# Reading an Antibody Interface on the UPF0102 Protein KDK70_00660

The target is the UPF0102 protein KDK70_00660, from an unclassified member of the Myxococcales: MERIVAEHLAAHGLEIVARNYASAGAEVDLVARASAVAGAPTYVFIEVRSRSSAEHGDPAETVDRRKQRRIIRAATAWLVEHDLWERVEIRFDVVTVTGDEPPRWIPGAFEA

The starting antibody has a heavy chain (HC) and a light chain (LC), each numbered sequentially from its first residue: VH: EVQLVESGGGLVKPGGSLKLSCAASGFTISSYSMSWVRQTPEKRLEWVAMITRSLGSTYYPDSVKGRFTISRDNAKNTLYLQMSSLRSEDTAMYYCARGRFVPFFYYWGQGTLVTVSA VL: DIQMTQSPASQSASLGESVTITCLASQTVDILLAWYQQKPGKSPQLLIYAAYKLRDGVPSRFSGSGSGTKFSFKISSLQAEDFVSYYCQQAEIGTATFGGGTKLEIK

Here is the predicted structure of the unmutated complex.
Amino acid sequence: MERIVAEHLAAHGLEIVARNYASAGAEVDLVARASAVAGAPTYVFIEVRSRSSAEHGDPAETVDRRKQRRIIRAATAWLVEHDLWERVEIRFDVVTVTGDEPPRWIPGAFEA
Amino acid sequence: EVQLVESGGGLVKPGGSLKLSCAASGFTISSYSMSWVRQTPEKRLEWVAMITRSLGSTYYPDSVKGRFTISRDNAKNTLYLQMSSLRSEDTAMYYCARGRFVPFFYYWGQGTLVTVSA
Amino acid sequence: DIQMTQSPASQSASLGESVTITCLASQTVDILLAWYQQKPGKSPQLLIYAAYKLRDGVPSRFSGSGSGTKFSFKISSLQAEDFVSYYCQQAEIGTATFGGGTKLEIK
């Protein structure tokens, strides 16, 4: 599932730079880089969600606040580890895969 | 050069209202999380309001919730703090401060003094 | 709310000595911890973010360590300009609780 999402994002111009990153008790599914033509690159922290076609959840793309805090903690750790804190732009995305449907990509799904 | 300049402080009686302003320059205010932090006469630092960058969600501690409202005017690149039902314990130097996606405050203004006294 | 207990409240020391200031969080904040310096009449200035990272331009005699609930801030080889106040701050989303501060005085 995460591999399918990674391929989808790569086909749309994102470079995957980490998968299943975990540090200090926090985790993020994918880290990607969007190149900037003129400026600092944007690093995208992606939460991958899967749902069966039989599931209902309004909205499937919403990440609860507890999960958001964990993703933000992991993003902070990743940026600090790579000496990128305050040097790059960042974004948090959600990608939902429902059954056999194409991935649904929600850029900027939440913010810190 | 990033600069934050607060204004609007002064003397006000208990129960009164006051609106503080923070003029930002050197950056676009809506691209960062912005906060108000106050320092009491006892030198305690207290965060009192935050507005997130793109979505503009607001957060307050219980001590001021319902009495203080943070807002911004993106066209004027200015942050505001509307204070109402002021109490003597609200007497403090009020700073605006810039964060990012977590509130590490890299930039602070010089502060504006609010005195709540009968 | 997350309470930050900072100690000591004041500390005397001589030039060239080292001092350590501590902060305890009432619950884990992972590495979301900052240290600030405040000179008299000025606003606070960020020295250390993410528990241990020095802000660019901060002298290497300053250091931070810890994670979770227990954090330390150390100044090695104290300089005259270091005898000012210091604050820790936890940086969880939607809050930003400060420690009570430490005033460092020259002996």

Nothing here is measured in a laboratory: every structure and every effect on binding is a computational prediction.

## 1. HC R100Y

Arg100 sits in CDR-H3 of the heavy chain. It packs against the target's Glu86, forms salt bridges with Glu86 and Glu89, and its side chain hydrogen-bonds to the backbone of Val88. True or false: compared with the baseline, R100Y changes binding to the target very little.

False; predicted binding improves, and the mutation joins the baseline. Tyr100 gives up the salt bridges but keeps the hydrogen bond to Val88 and packs on Trp85 as well as Glu86. Elsewhere, HC Thr52 and Ser54 lose contacts with Glu111. The likely gain is an aromatic ring set against the target's tryptophan.

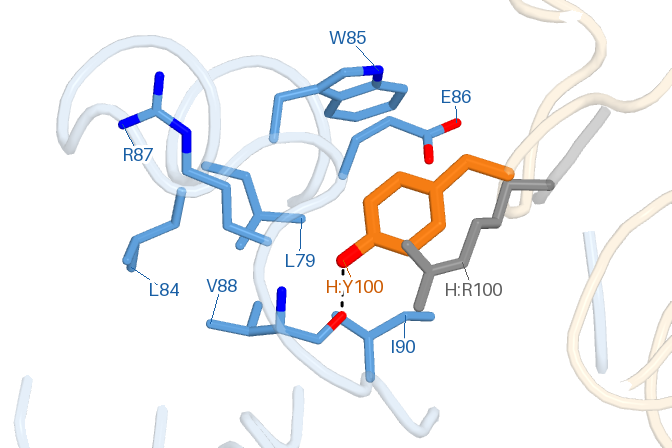
HC R100Y with target residues Trp85, Glu86 and Val88 nearby; the old side chain is gray, the new one orange and the target's residues blue. Dashes in these pictures mark polar contacts in a single prediction; the discussion ignores those that don't recur across predictions.

## 2. LC D30S

Asp30 lies in CDR-L1 of the light chain, where it packs against the target's Arg73. Is this binder a worse binder after D30S than the baseline is?

No, it is predicted to bind better, and Ser30 is carried forward. The serine still packs on Arg73, and its side chain now hydrogen-bonds to the backbone of the target's Ala24, which LC Ile31 also begins to touch. A small polar side chain seems to suit this spot, even though a negative charge beside an arginine looks attractive on paper.

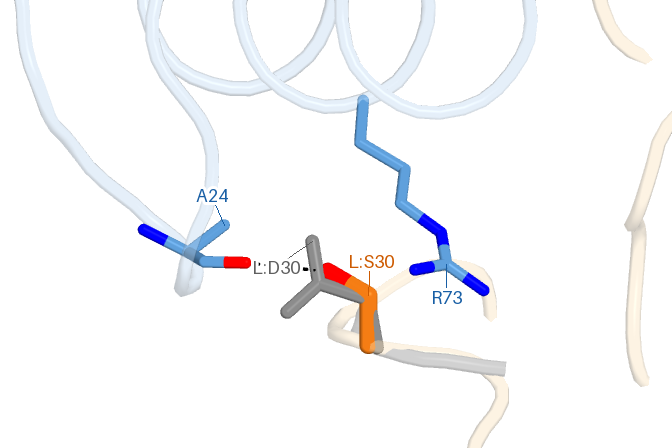
LC D30S beside target residues Ala24 and Arg73.

## 3. HC T52Y

Thr52 belongs to CDR-H2. In the current baseline it only grazes the target's Ala112. Does binding survive T52Y intact?

Yes, intact, according to the prediction, so the baseline stays as it is. Tyr52 does pack against Ala112, which the threonine hardly reaches. Alanine is small, though, and probably offers a large ring little to hold.

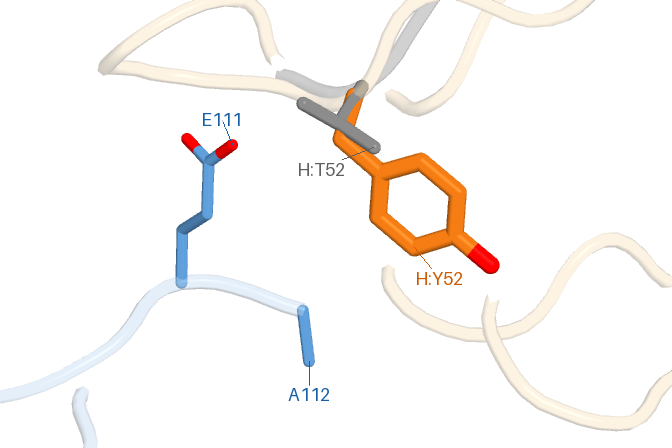
HC T52Y near target residues Glu111 and Ala112.

## 4. HC S54Y, F101W and F104W with LC E92L

This variant carries four mutations. In CDR-H2, Ser54 comes only marginally close to the target's Glu111. In CDR-H3, Phe101 is buried among Ile72, Ala75, Leu79, Trp85, Ile90, Phe92 and Ala112, while Phe104 packs on Trp85. In CDR-L3, Glu92 forms a salt bridge with Arg73. True or false: compared with the baseline, these mutations together change binding very little.

False; predicted binding deteriorates badly, and none of the four is kept. Tyr54 packs on Glu111, Trp104 adds Thr76 and Val80 to its contacts, and Trp101 gains a hydrogen bond to Thr76 but loses Ala75 and Phe92. Leu92 has no lasting contact, and HC Arg53 lets go of Ile90. An uncharged leucine cannot replace the salt bridge, but this variant alone cannot show which mutation does the damage.

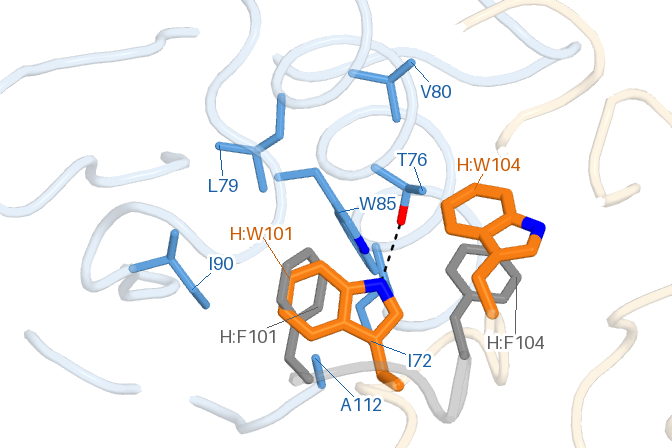
HC F101W and F104W among target residues Thr76, Leu79, Trp85 and Ile90.

## 5. HC F101W

Here one of those mutations stands alone. Phe101, in CDR-H3, again starts out packed among the target's Ile72, Ala75, Leu79, Trp85, Ile90, Phe92 and Ala112. Is this binder a worse binder after F101W than the baseline is?

Yes, it is predicted to bind far worse, and Phe101 stays. Trp101 hydrogen-bonds to Thr76 but no longer packs on Ile72, Ala75 or Phe92, and HC Arg53 loses its contacts with Ile90. The larger ring system probably fits this greasy pocket poorly. This mutation is enough to cause a large predicted loss by itself, though the other three may still add to the previous result.

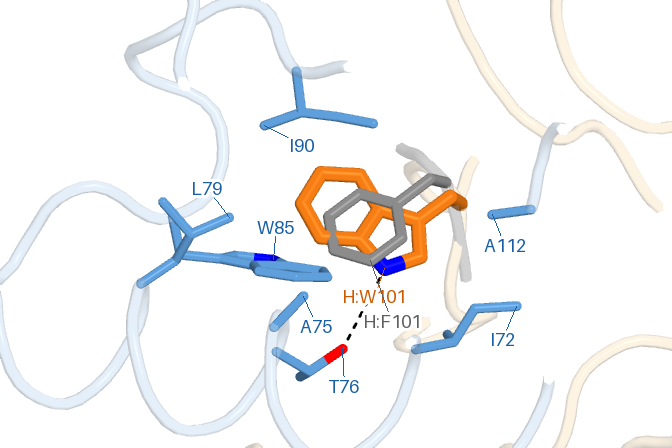
HC F101W with target residues Ile72, Ala75, Leu79, Trp85 and Ile90.

## 6. HC S54R

Ser54, in CDR-H2, sits at the edge of the interface, with only slight contact to the target's Glu111. Does binding survive S54R intact?

Yes, the model expects it to hold, with no real gain or loss, so Ser54 remains. Arg54 stays as marginal as the serine and forms no salt bridge with Glu111. Its neighbors shift a little: Arg53 packs on Glu111 and Leu55 on Phe110. Opposite charge probably helps little where the side chains do not properly meet.

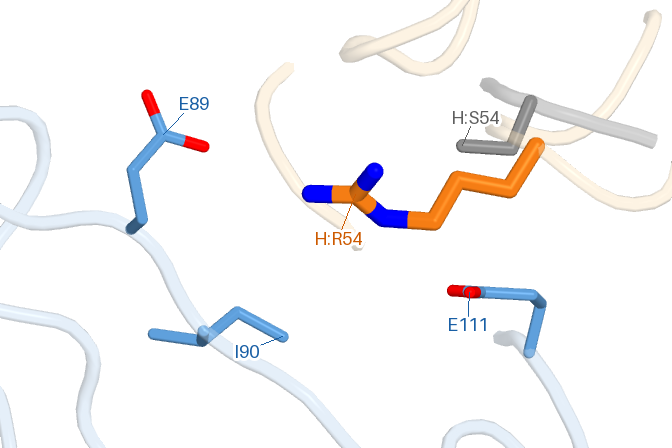
HC S54R near target residues Glu89, Ile90 and Glu111.

## 7. LC K53D

Lys53 is in CDR-L2. It packs on the target's Val80 and forms a salt bridge with Asp83. True or false: compared with the baseline, K53D changes binding very little.

False; predicted binding deteriorates sharply, and Lys53 is retained. The model cannot place this variant reliably, so there are no new contacts to interpret. The likely problem is charge: the mutation brings a second acid towards Asp83, where repulsion replaces attraction.

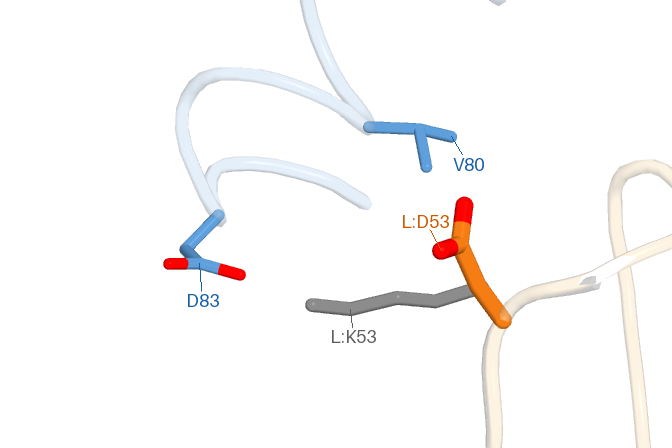
LC K53D laid onto the earlier design's pose, with target residues Val80 and Asp83.

## 8. LC L32I

Leu32, in CDR-L1, packs on the target's Arg73 and Thr76. Is this binder a worse binder after L32I than the baseline is?

No, it is predicted to bind about the same, and the baseline does not change. Ile32 keeps both contacts, as might be expected from a side chain of equal size and similar greasiness. Farther away, HC Ser54 and Leu55 gain backbone hydrogen bonds to Glu111, while LC Lys53 loses its salt bridge with Asp83.

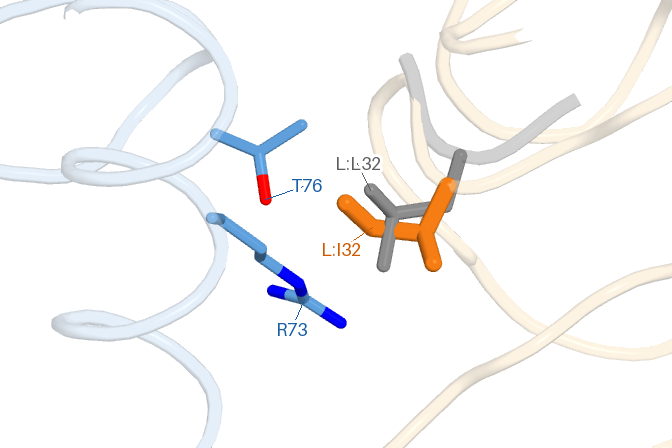
LC L32I against target residues Arg73 and Thr76.

## 9. HC R53D

Arg53, in CDR-H2, packs on the target's Ile90, hydrogen-bonds through its side chain to the Ile90 backbone, and forms a salt bridge with Glu111. Does binding survive R53D intact?

No, it is predicted to weaken clearly, and Arg53 stays. Asp53 loses all of those contacts and places a negative charge close to Glu111. HC Thr52 gains a hydrogen bond to Glu111, but HC Tyr59 loses one to Arg65. Repulsion between like charges is the probable reason.

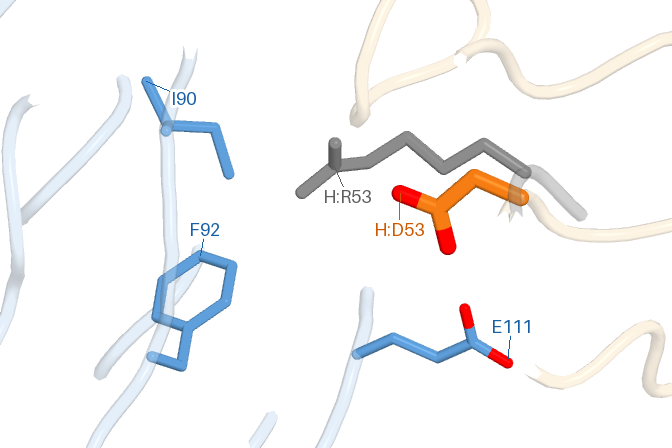
HC R53D near target residues Ile90, Phe92 and Glu111.

## 10. LC Y49W

Tyr49 is a framework residue, outside the CDRs, yet it packs on the target's Val80 and Trp85. True or false: compared with the baseline, Y49W changes binding very little.

False; predicted binding deteriorates by a wide margin, and the tyrosine is kept. Trp49 still packs on Val80 and Trp85, but LC Ala50 and Tyr52 lose Val80, and LC Ile31 loses Ala24. On the heavy chain, Thr52, Phe101 and Tyr106 each gain a contact. The bulkier side chain may crowd its light-chain neighbors, although these changes do not fully explain so large a drop.

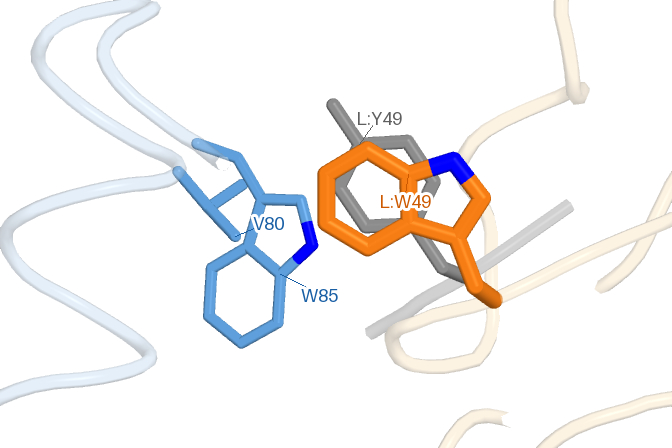
LC Y49W with target residues Val80 and Trp85.

## 11. HC V102I

Val102, in CDR-H3, packs on the target's Trp85. Is this binder a worse binder after V102I than the baseline is?

No, the prediction puts it level with the baseline, which is unchanged. Ile102 keeps Trp85 and also reaches Ile72, while HC Tyr59 loses its hydrogen bond to Arg65. The slightly larger greasy side chain fits, but its extra contact may be offset by that loss.

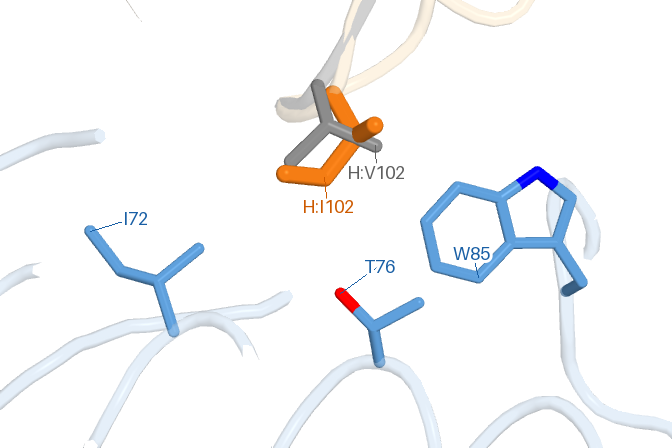
HC V102I beside target residues Ile72, Thr76 and Trp85.

## 12. HC T52M

Thr52 in CDR-H2 returns, still only brushing the target's Ala112. This time the replacement is long, flexible and greasy. Does binding survive T52M intact?

Yes, intact, as far as the model can tell, and Thr52 stays. Met52 packs on Ala112, just as Tyr52 does, with the same neutral outcome. Extra bulk against this small alanine appears to be worth little, whether aromatic or not.

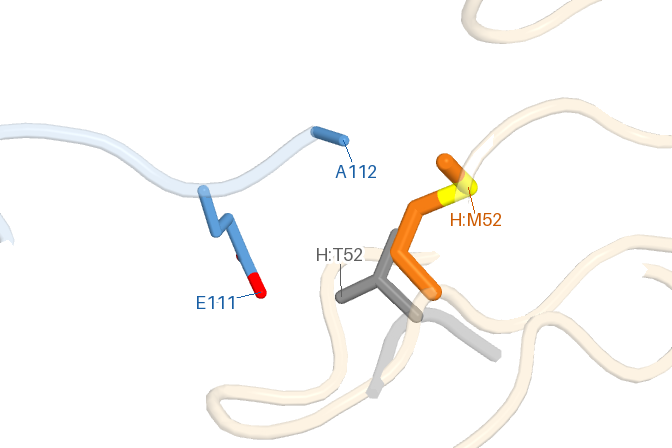
HC T52M near target residues Glu111 and Ala112.

## 13. HC S54G

Ser54, in CDR-H2, has only its slight contact with the target's Glu111, and glycine removes the side chain altogether. True or false: compared with the baseline, S54G changes binding very little.

True, by prediction, and the baseline stands. Gly54 remains just as peripheral, while HC Thr52 now packs on Ala112. The serine side chain probably contributes little here, which agrees with the neutral result for arginine.

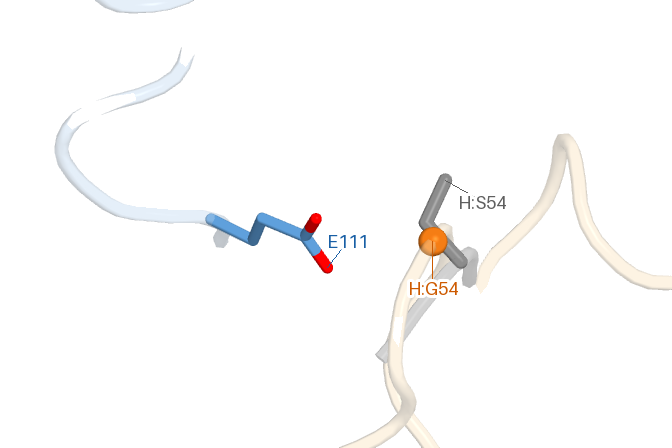
HC S54G near target residue Glu111.

## 14. HC Y106A with LC V29I, E92D and I93D

Four mutations arrive together. Tyr106, in CDR-H3, packs on the target's Trp85 and Glu86. Val29, in CDR-L1, barely meets Arg73. In CDR-L3, Glu92 forms a salt bridge with Arg73, and Ile93 packs on Arg65, Arg69 and Ile72. Is this binder a worse binder after these mutations than the baseline is?

No, it is predicted to bind better, and all four are carried forward. Asp92 forms salt bridges with Arg69 and Arg73, and Asp93 forms one with Arg65; both also pack on Arg69. LC Gln27 gains a hydrogen bond to Arg69. Ala106 keeps only a trace of contact with Glu86, and Ile29 is as marginal as the valine. Acids facing a cluster of arginines are a plausible source of the gain, but the mutations are not tested separately.

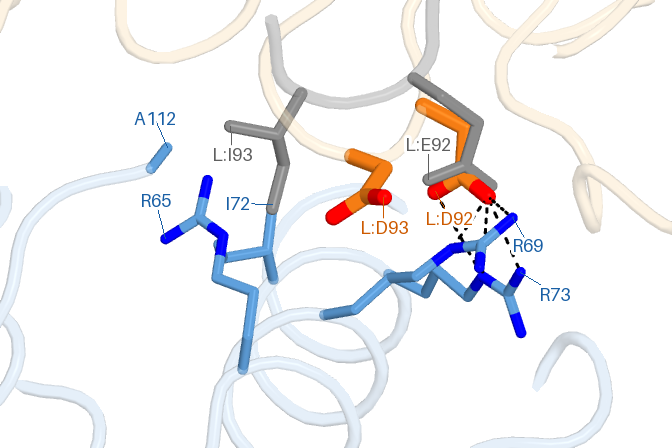
LC E92D and I93D facing target residues Arg65, Arg69 and Arg73.

## 15. HC S57N

Ser57 is in CDR-H2 but has no lasting contact with the target. Does binding survive S57N intact?

Yes, intact, the model predicts, and Ser57 remains. Asn57 makes no steady contact either, though HC Phe101 loses its packing on Ala112. Swapping one small polar residue for another away from the target probably matters little.

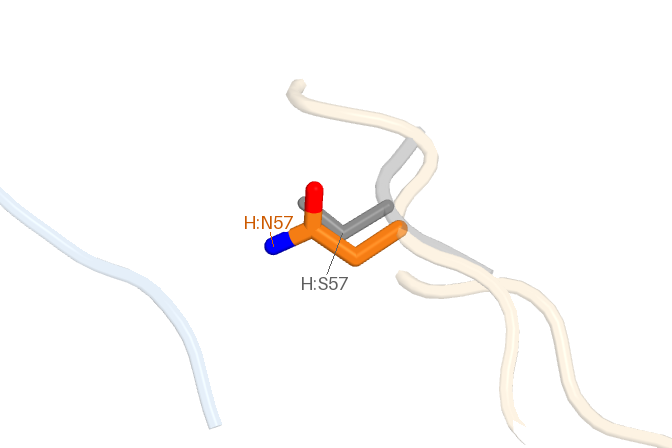
HC S57N, with no target residue close enough to be drawn.

## 16. HC R53K and S54N with LC T28E and I29W

In CDR-H2, Arg53 packs on the target's Ile90 and its side chain hydrogen-bonds to that residue's backbone, while Ser54 makes a backbone hydrogen bond to Glu111. In CDR-L1, Thr28 makes backbone hydrogen bonds to Arg69 and Arg73, and Ile29 only skims Arg73. True or false: compared with the baseline, these four mutations together change binding very little.

False; predicted binding deteriorates plainly, and none is adopted. Lys53 keeps its hydrogen bond but not its packing, and Asn54 keeps its backbone bond. Trp29 packs on Ala24, but Glu28 has no steady contact despite the arginines nearby. LC Gln27 and Ser30 also lose their hydrogen bonds to Arg69 and Ala24. The disrupted CDR-L1 contacts may be to blame, but the mutations cannot be separated.

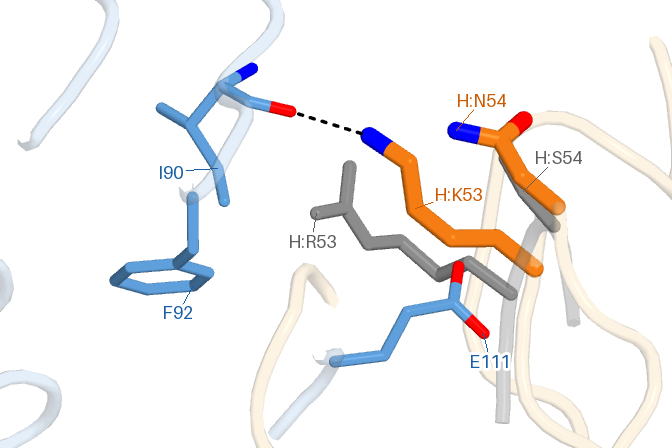
HC R53K and S54N near target residues Ile90, Phe92 and Glu111.

## 17. HC F105Y

Phe105 is in CDR-H3, yet it has no steady contact with the target. Is this binder a worse binder after F105Y than the baseline is?

No, it is predicted to bind about the same, and Phe105 stays. Tyr105 makes no steady contact either. The added hydroxyl probably has no partner on the target.

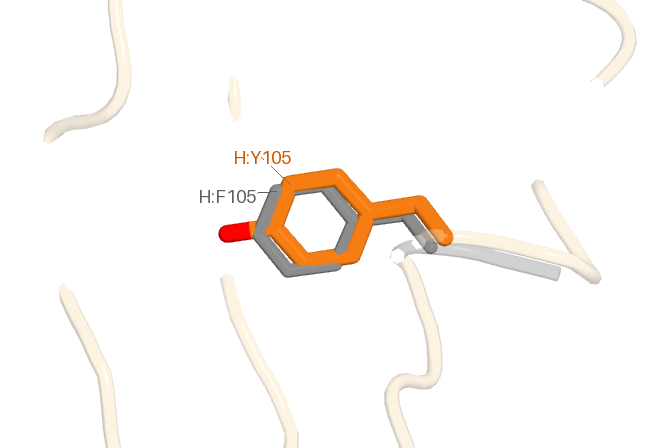
HC F105Y, with no target residue close enough to be drawn.

## 18. HC R53P

Arg53, in CDR-H2, packs on the target's Ile90 and hydrogen-bonds through its side chain to the Ile90 backbone. Proline can do neither in the same way. Does binding survive R53P intact?

Yes, intact, by prediction, and the baseline keeps its arginine. Pro53 merely approaches Glu111. The side chain of HC Tyr100 gains a hydrogen bond to the backbone of Glu86, while HC Phe101 loses Ala112 and LC Ala50 loses Val80. Unlike aspartate, proline brings no negative charge towards Glu111, which may be why it is tolerated.

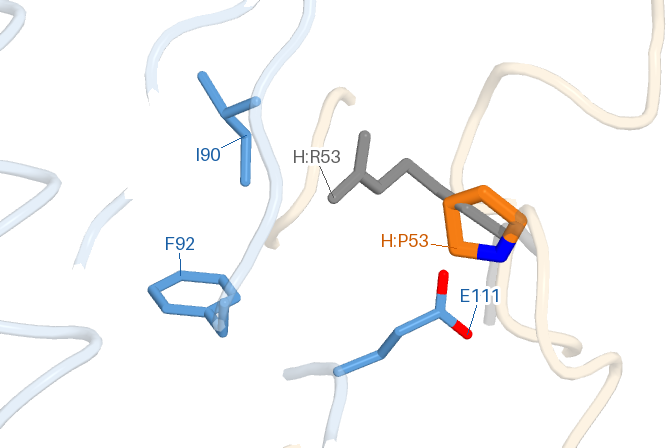
HC R53P near target residues Ile90, Phe92 and Glu111.

## The best design

The best design is the variant from section 14, which combines HC R100Y and Y106A with LC D30S, V29I, E92D and I93D. It is predicted to bind far better than the starting antibody: VH: EVQLVESGGGLVKPGGSLKLSCAASGFTISSYSMSWVRQTPEKRLEWVAMITRSLGSTYYPDSVKGRFTISRDNAKNTLYLQMSSLRSEDTAMYYCARGYFVPFFAYWGQGTLVTVSA VL: DIQMTQSPASQSASLGESVTITCLASQTISILLAWYQQKPGKSPQLLIYAAYKLRDGVPSRFSGSGSGTKFSFKISSLQAEDFVSYYCQQADDGTATFGGGTKLEIK

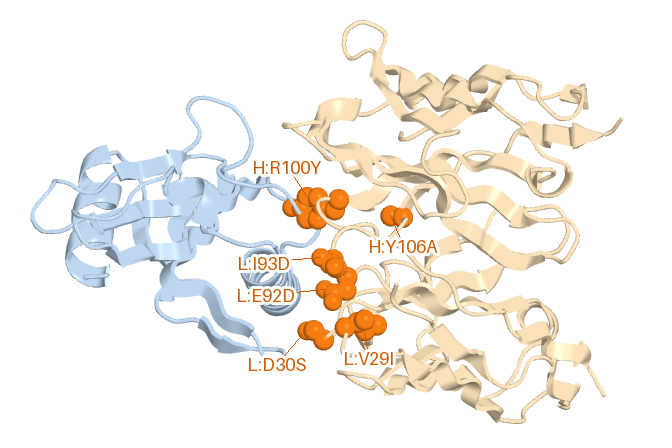
The whole final complex, with the target pale blue, the binder pale orange and the side chains that differ from the start shown as orange spheres.

## What this target wants from a binder

The predictions favor a heavy chain that fills the greasy patch around Leu79, Trp85, Ile90 and Phe92. HC Phe101 is central, and tryptophan is a poor substitute. At HC position 100, tyrosine is favored over arginine, packing beside Trp85.

On the light chain, Tyr49 is best left alone, since even tryptophan is predicted to be costly. Position 53 faces Asp83, so it suits lysine and not an acid. Position 30 favors a small polar serine over aspartate. Aspartates at 92 and 93 match the target's Arg65, Arg69 and Arg73, though their benefit is seen only alongside other mutations.

HC position 53 accepts arginine or proline, but an acid near Glu111 is best avoided; lysine is tested only in a losing combination. HC positions 52, 54, 57, 102 and 105 and LC position 32 tolerate the single mutations tried there, so they offer little leverage. The broader lesson is to match charge across the interface, and to be wary of enlarging an aromatic side chain that already fits.